The target is a LysR family transcriptional regulator from Bacillales.

Target sequence: MELRHLESFKVVCEQLHFTKAAELLNIAQPTLSQQIKALEDGIGTPLFDRMGKRIAITEAGHILYEQCIQIFRNLDYAHDAINDLRTMQRGKLVLGVLPCDLDELLTPVMIEFYQEFPNIFSGSIEK

Starting nanobody (VHH) sequence: QVQLQESGGGLVQPGGSLRLSCAASGTDSKFDFAGWYRQAPGKERELVASIFPGDGKQYAESVEGRFTISRDNVKNTLYLQMNSLKPEDTAMYYCRDGTTMSWGQGTQVTVSS

In silico complex, binder last:
């Protein structure tokens, strides 16, 4: 069970349409179908039923989708927490140098720095 | 803790209508992924309707065309409009919030002459 296949499964559930899901994932529809089949084979039961022109999610599919929500929320939490830690450390180092030793050079250097790297503090802007 | 409270069940004649509601408290959940399930006496619980992020909806074959799931994000409430009710629809109906993995206590629907 791979995260890429779980991501594809999640998008198919939300769209209930293989072609639209493939477009959102920026992959070919046969590739998406193979990823879903691999996931179903690994679990040992179908996650979708075909009902003529419609796609329905099986009971197993509903169970997996609930878990996918939690898995990707946890990954987002980890990403945000790690970014917050790095942004705090980076901002702390920059501010810690500024008040002590570089008053006369601070304003021109900071203006030039922000002009070249406008996104360096995109996660947090403090002091 | 999330608490879900169903309401709107009752006794109705065949062909009648009911609207079930499920109110959530203790969370900011907007019922982004949610559903209605039912359990008749002596039967396994079954999915009746589900609603997904982006407003995709799925219905059991036995209720398609008769039931409509919807949600109100402002009121934090999930709905099931049930039309053209049949005796086979008699069951305890439960709401499920798939985001918090929570169940309601259930509301009884009885379709009888």

Nothing was measured in the lab; every structure and every effect on binding is a model's prediction.

## Mutant 1

The binder mutations K57->F and Q58->N in CDR2, with R96->N and M101->L in CDR3, were predicted to be affinity-reducing. In the parent, Q58 lay against target A56 and I57 and hydrogen-bonded to the latter's backbone, while R96 formed a salt bridge with target E66. M101 rested on target Q70, and K57 grazed target L16.

The mutant could not be placed reliably. Shortening the side chains at 58 and 96 may have put their polar partners out of reach. The starting design remained the parent.

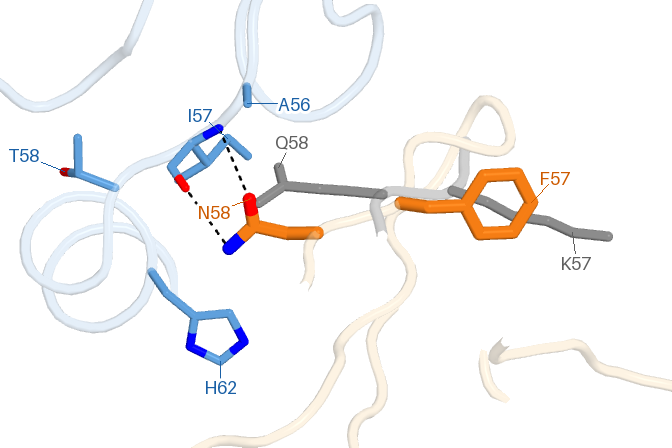
Q58->N and K57->F near target A56, I57, T58 and H62, with old side chains gray, new ones orange and target residues blue. Only one of the repeated predictions is pictured each time, with dashes for its possible hydrogen bonds; the description keeps to bonds found in a majority of the models.

## Mutant 2

The variant with D55->G and G56->N in CDR2 and T99->D and M101->Q in CDR3 was predicted to bind more strongly than the parent. N56 hydrogen-bonded to the backbone of target E14, where glycine had made no lasting contact. D99 kept threonine's backbone hydrogen bond to target Q70 and added one to target R73. Q101 only brushed target E66, Q67 and Q70, and position 55 had no stable contact either way.

The new hydrogen bonds plausibly outweighed the lost methionine packing, and an acidic residue should suit the neighborhood of an arginine. All four mutations were carried forward.

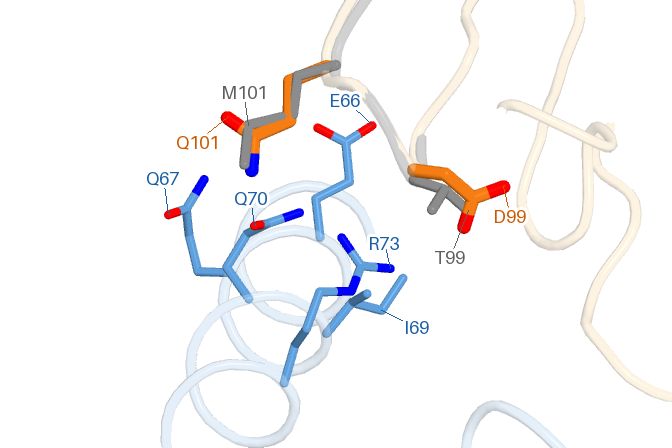
T99->D and M101->Q beside target E66, Q67, I69, Q70 and R73.

## Mutant 3

Under N56->H, Q58->M and R96->H, predicted binding was roughly preserved. H56 kept the bond to the target E14 backbone and also leaned on target L16. H96 replaced the salt bridge to target E66 with a hydrogen bond. M58, lacking glutamine's amide, left target A56 and I57 for E59 and H62.

Elsewhere, binder S50 and F52 gained packing against target H62, as did P53 against target E14. Binder F52 lost target C13, and binder E64 lost its salt bridge to target R54. Gains and losses apparently cancelled, and the parent was kept.

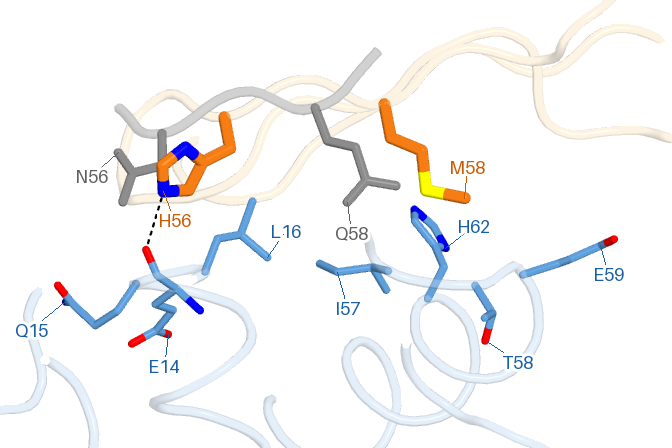
Q58->M and N56->H among target E14, L16, I57, E59 and H62.

## Mutant 4

Basically, K57->Y, R96->Y and Q101->V pushed predicted binding sharply downward. No dependable binding mode emerged. Since K57 and Q101 had only skimmed the target, the likeliest cost was at 96, where tyrosine cannot offer target E66 a positive charge. The mutations were dropped.

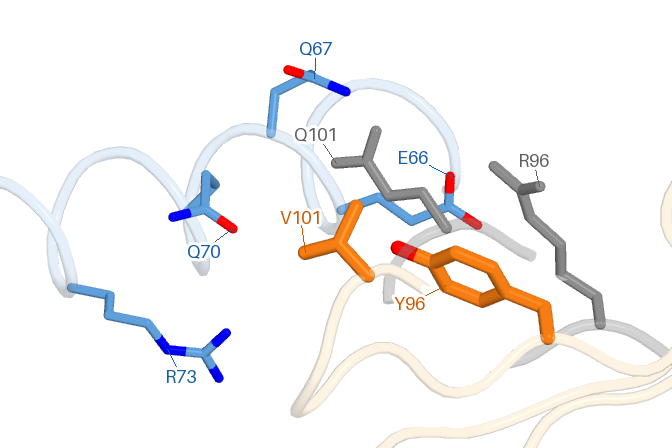
Q101->V and R96->Y near target E66, Q67, Q70 and R73.

## Mutant 5

The prediction for F52->V, N56->Q and Q101->G was strongly affinity-reducing. In the parent's CDR2, F52 sat against target C13, I57 and Y65, a largely hydrophobic patch that valine is probably too small to cover. The longer glutamine may also have upset the bond from position 56 to target E14. The mutant's own contacts were uncertain, and the parent stayed.

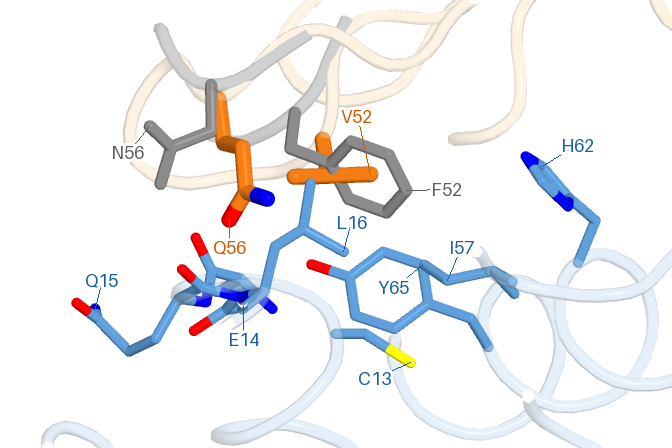
F52->V and N56->Q overlaid on the parent's pose, near target C13, E14, I57 and Y65.

## Mutant 6

With F33->A in CDR1, G54->D in CDR2 and G98->Y in CDR3, the variant was predicted to bind far more strongly than the parent. F33 had covered target H62, Y65, E66 and I69, whereas A33 touched only Y65. Y98 now lay across target H62, Y65 and E66, where glycine had hardly reached E66. It looked like a handover, with the smaller residue at 33 making room for a ring from CDR3.

D54 added a hydrogen bond to target Q15 from a previously idle position. Binder F52 gained target E14 and L16 but lost C13, P53 gained target E14, and framework L47 lost target H62. No mutation can be credited alone, and all three went into the new parent.

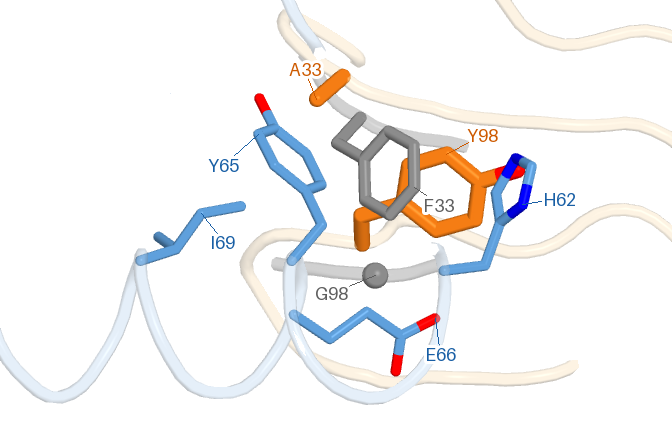
F33->A and G98->Y against target H62, Y65, E66 and I69.

## Mutant 7

Modelled binding under N56->Q, R96->N, Y98->N and Q101->Y was severely impaired. In the new parent, R96, Y98 and Q101 all converged on target E66, with Q101 hydrogen-bonding to its backbone and to target Q67. N56 also rested against target Q15. The mutant had no trustworthy placement, perhaps because the charge, ring and amide around target E66 were all replaced together. It was discarded.

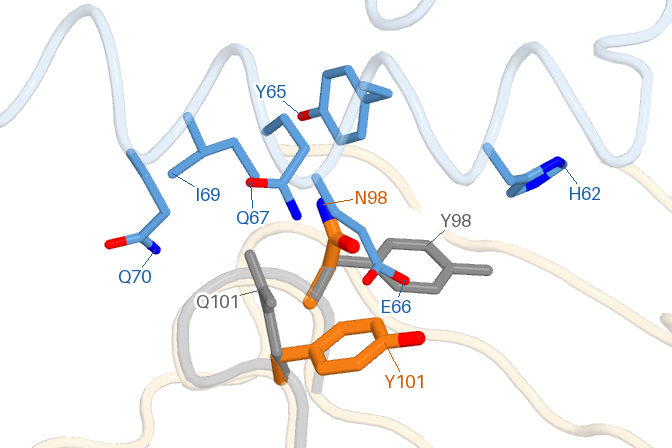
Q101->Y and Y98->N overlaid on the parent's pose, near target H62, Y65, E66 and Q67.

## Mutant 8

F52->Y, R96->S and D99->R drove predicted binding steeply downward. The parent's R96 and D99 formed salt bridges with target E66 and R73, respectively. Serine removed the first charge and arginine reversed the second, while tyrosine added a hydroxyl at a position facing target L16 and I57. Any of these could have hurt, but the new geometry was unresolved. The parent was retained.

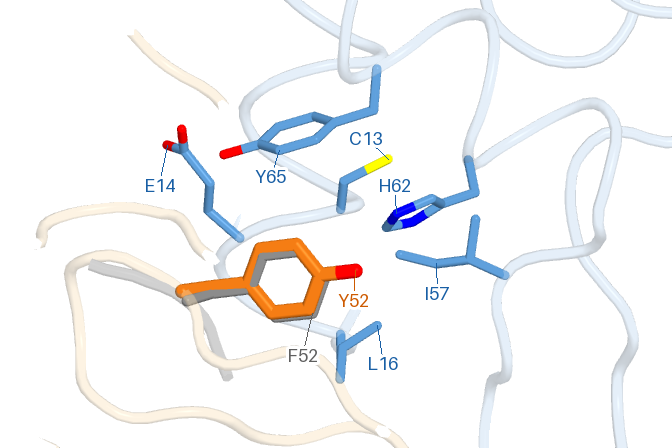
F52->Y among target C13, E14, L16, I57, H62 and Y65.

## Mutant 9

A33->I, R96->Y and Y98->I came out as strongly affinity-reducing in the prediction. The charge facing target E66 and the ring over target H62 and Y65 were both gone, and no convincing complex formed. Branched isoleucines at 33 and 98 may be poor substitutes for a flat ring against this helix. None was kept.

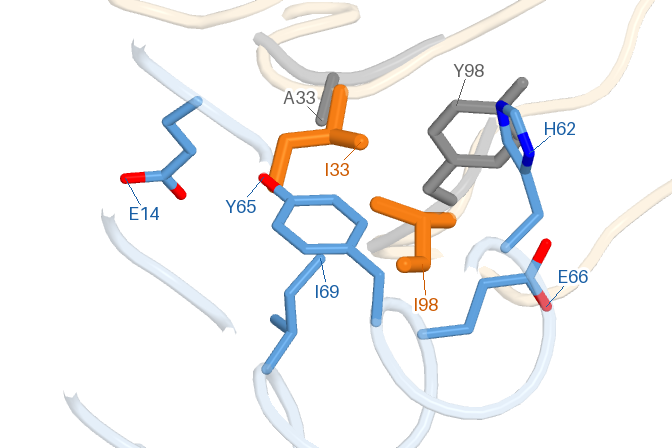
Y98->I and A33->I overlaid on the parent's pose, near target H62, Y65, E66 and I69.

## Mutant 10

The N56->G, R96->T and Y98->L variant was predicted to bind much less strongly than the parent. Its placement was unclear. Glycine has no side chain to reach the target E14 backbone, threonine has no charge for target E66, and leucine keeps hydrophobicity without tyrosine's broad face. Both loops probably lost grip, and the parent stood.

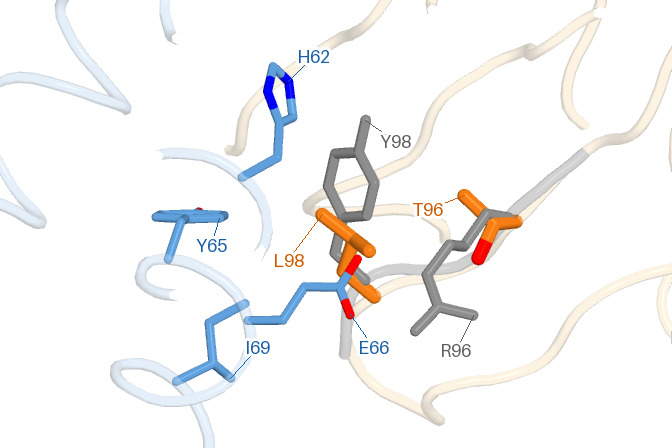
Y98->L and R96->T overlaid on the parent's pose, near target H62, Y65, E66 and I69.

## Mutant 11

Under A33->G, P53->D and R96->L, computed binding was badly impaired. The nanobody adopted a different pose, in which G33 and D53 had no steady partners and L96 merely grazed target S33. The old contacts with target Y65, E14 and E66 were lost at these positions. Aspartate at 53 in CDR2 may have been repelled by target E14, compounding the missing salt bridge. The mutant was set aside.

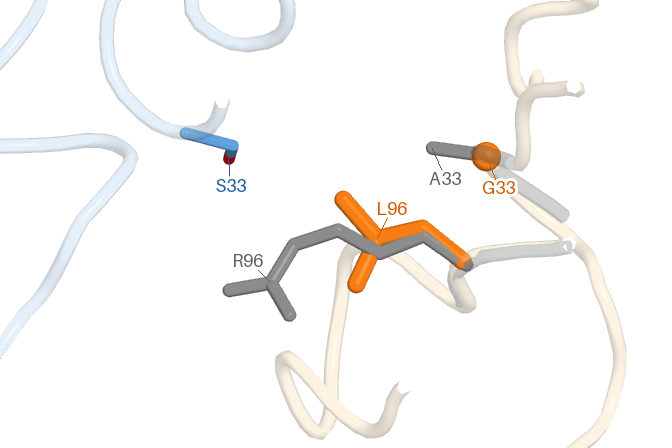
R96->L and A33->G with target S33, the parent overlaid on the new pose.

## Mutant 12

Basically, A33->S, N56->D, R96->Y and Y98->K sent expected binding far downward. Lysine at 98 evidently did not make up for the losses, despite keeping a positive charge in CDR3. Aspartate at 56 also lacks the hydrogen bond donor that asparagine presumably offered the target E14 backbone. No reliable structure was available to check this, and the parent remained.

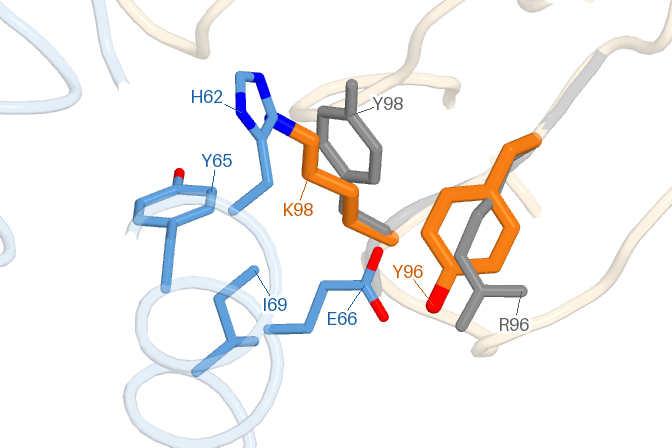
Y98->K and R96->Y overlaid on the parent's pose, near target H62, Y65, E66 and I69.

## Mutant 13

The predicted verdict on S50->T, F52->I and Y98->D was strongly affinity-reducing. S50 in CDR2 had hydrogen-bonded to target H62, which threonine could in principle still do. More suspect were the loss of both rings touching target Y65 and a new negative charge near target E66. The mutant could not be positioned with confidence, even with R96 intact, and was dropped.

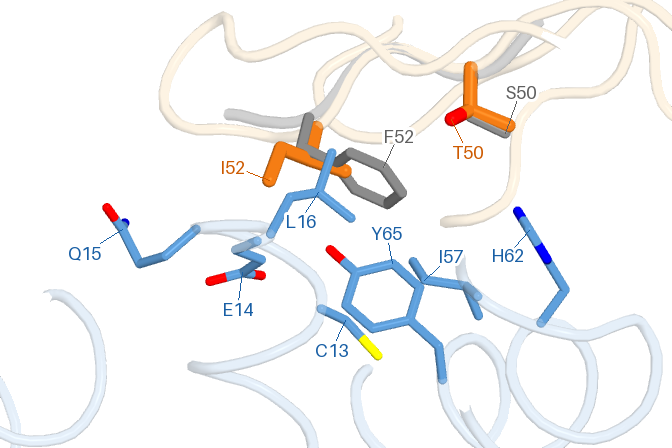
F52->I and S50->T overlaid on the parent's pose, near target L16, I57, H62 and Y65.

## Mutant 14

Carrying F52->S, N56->M, Y98->H and D99->N, the nanobody was predicted to bind far more weakly than the parent. Its contacts could not be assigned. Serine probably left target L16, I57 and Y65 poorly covered, and histidine offered a smaller, more polar ring. Methionine could not reproduce the side-chain bond to target E14, nor asparagine the salt bridge to target R73. Nothing was carried forward.

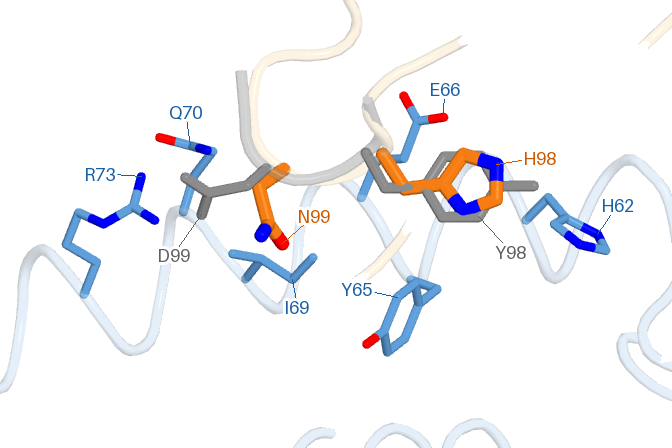
Y98->H and D99->N overlaid on the parent's pose, near target H62, Y65, E66, Q70 and R73.

## Mutant 15

Predicted binding under F52->L, P53->L, Y98->V and D99->L was greatly impaired. Aliphatic side chains replaced the rings on target Y65, the proline against target E14 and the charge paired with target R73. No settled pose resulted, suggesting that hydrophobicity alone could not replace shape and charge. The parent was unchanged.

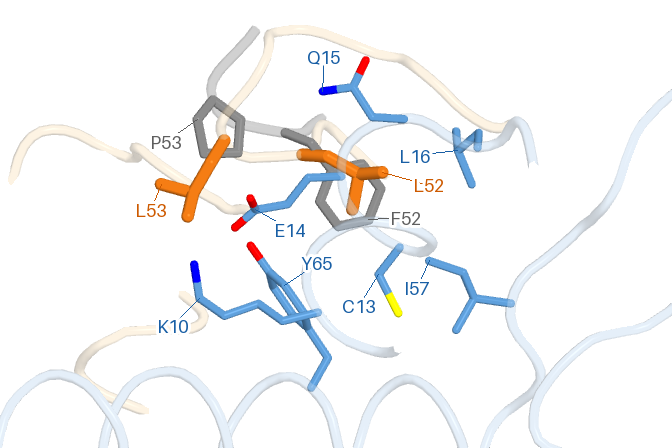
F52->L and P53->L overlaid on the parent's pose, near target E14, L16, I57 and Y65.

## Mutant 16

F52->Y, P53->L, D54->I and N56->S pushed modelled binding a long way down. These CDR2 positions had held target E14, Q15 and L16. Isoleucine cannot make aspartate's hydrogen bond to target Q15, serine may fall short of the target E14 backbone, and losing proline may loosen the loop. The pose was uncertain despite an untouched CDR3, and the parent was kept.

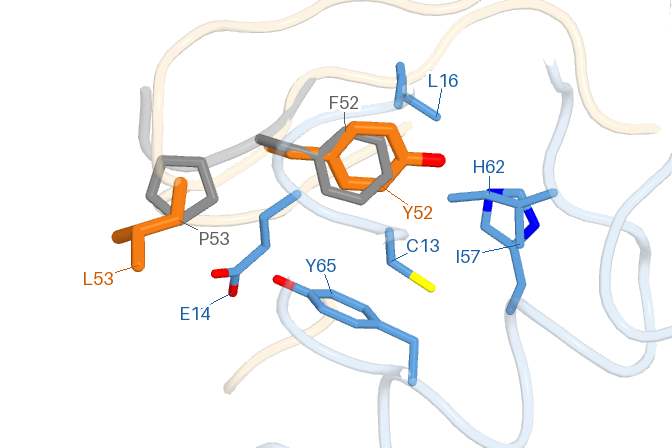
F52->Y and P53->L overlaid on the parent's pose, near target E14, L16, I57 and Y65.

## What the predictions favor

The best design was mutant 6, predicted to bind far better than the start. Altogether it carried F33->A, G54->D, D55->G, G56->N, G98->Y, T99->D and M101->Q.

Final sequence: QVQLQESGGGLVQPGGSLRLSCAASGTDSKFDAAGWYRQAPGKERELVASIFPDGNKQYAESVEGRFTISRDNVKNTLYLQMNSLKPEDTAMYYCRDYDTQSWGQGTQVTVSS

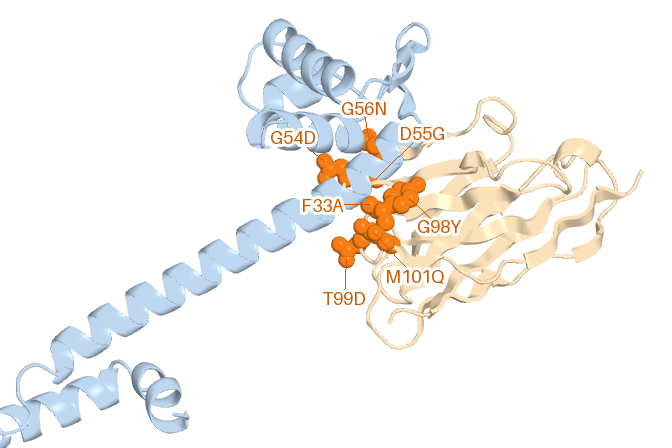
The final complex, with the target pale blue, the binder pale orange and side chains that differ from the start as orange spheres.

Mutations always came in groups, so preferences at single positions are inferences. The predictions favor aromatic rings around target Y65: binder F52, which also reaches target L16 and I57, and binder Y98, paired with a small A33. Around these they favor matched charges, with binder R96 facing target E66, D99 facing target R73 and framework E64 facing target R54. Polar binder residues supply the hydrogen bonds: S50 to target H62, D54 to target Q15, Q101 to target Q67, and N56 and Q58 to the target backbone at E14 and I57.

Histidines at binder 56 and 96 were tolerated in a mutant that kept their polar partners. Every other replacement of R96, and every replacement of F52 or Y98, came with weaker predicted binding. The predictions therefore argue against trading those rings for smaller or aliphatic side chains, leaving target E66 without a polar partner, or stripping CDR2 of its hydrogen bonds.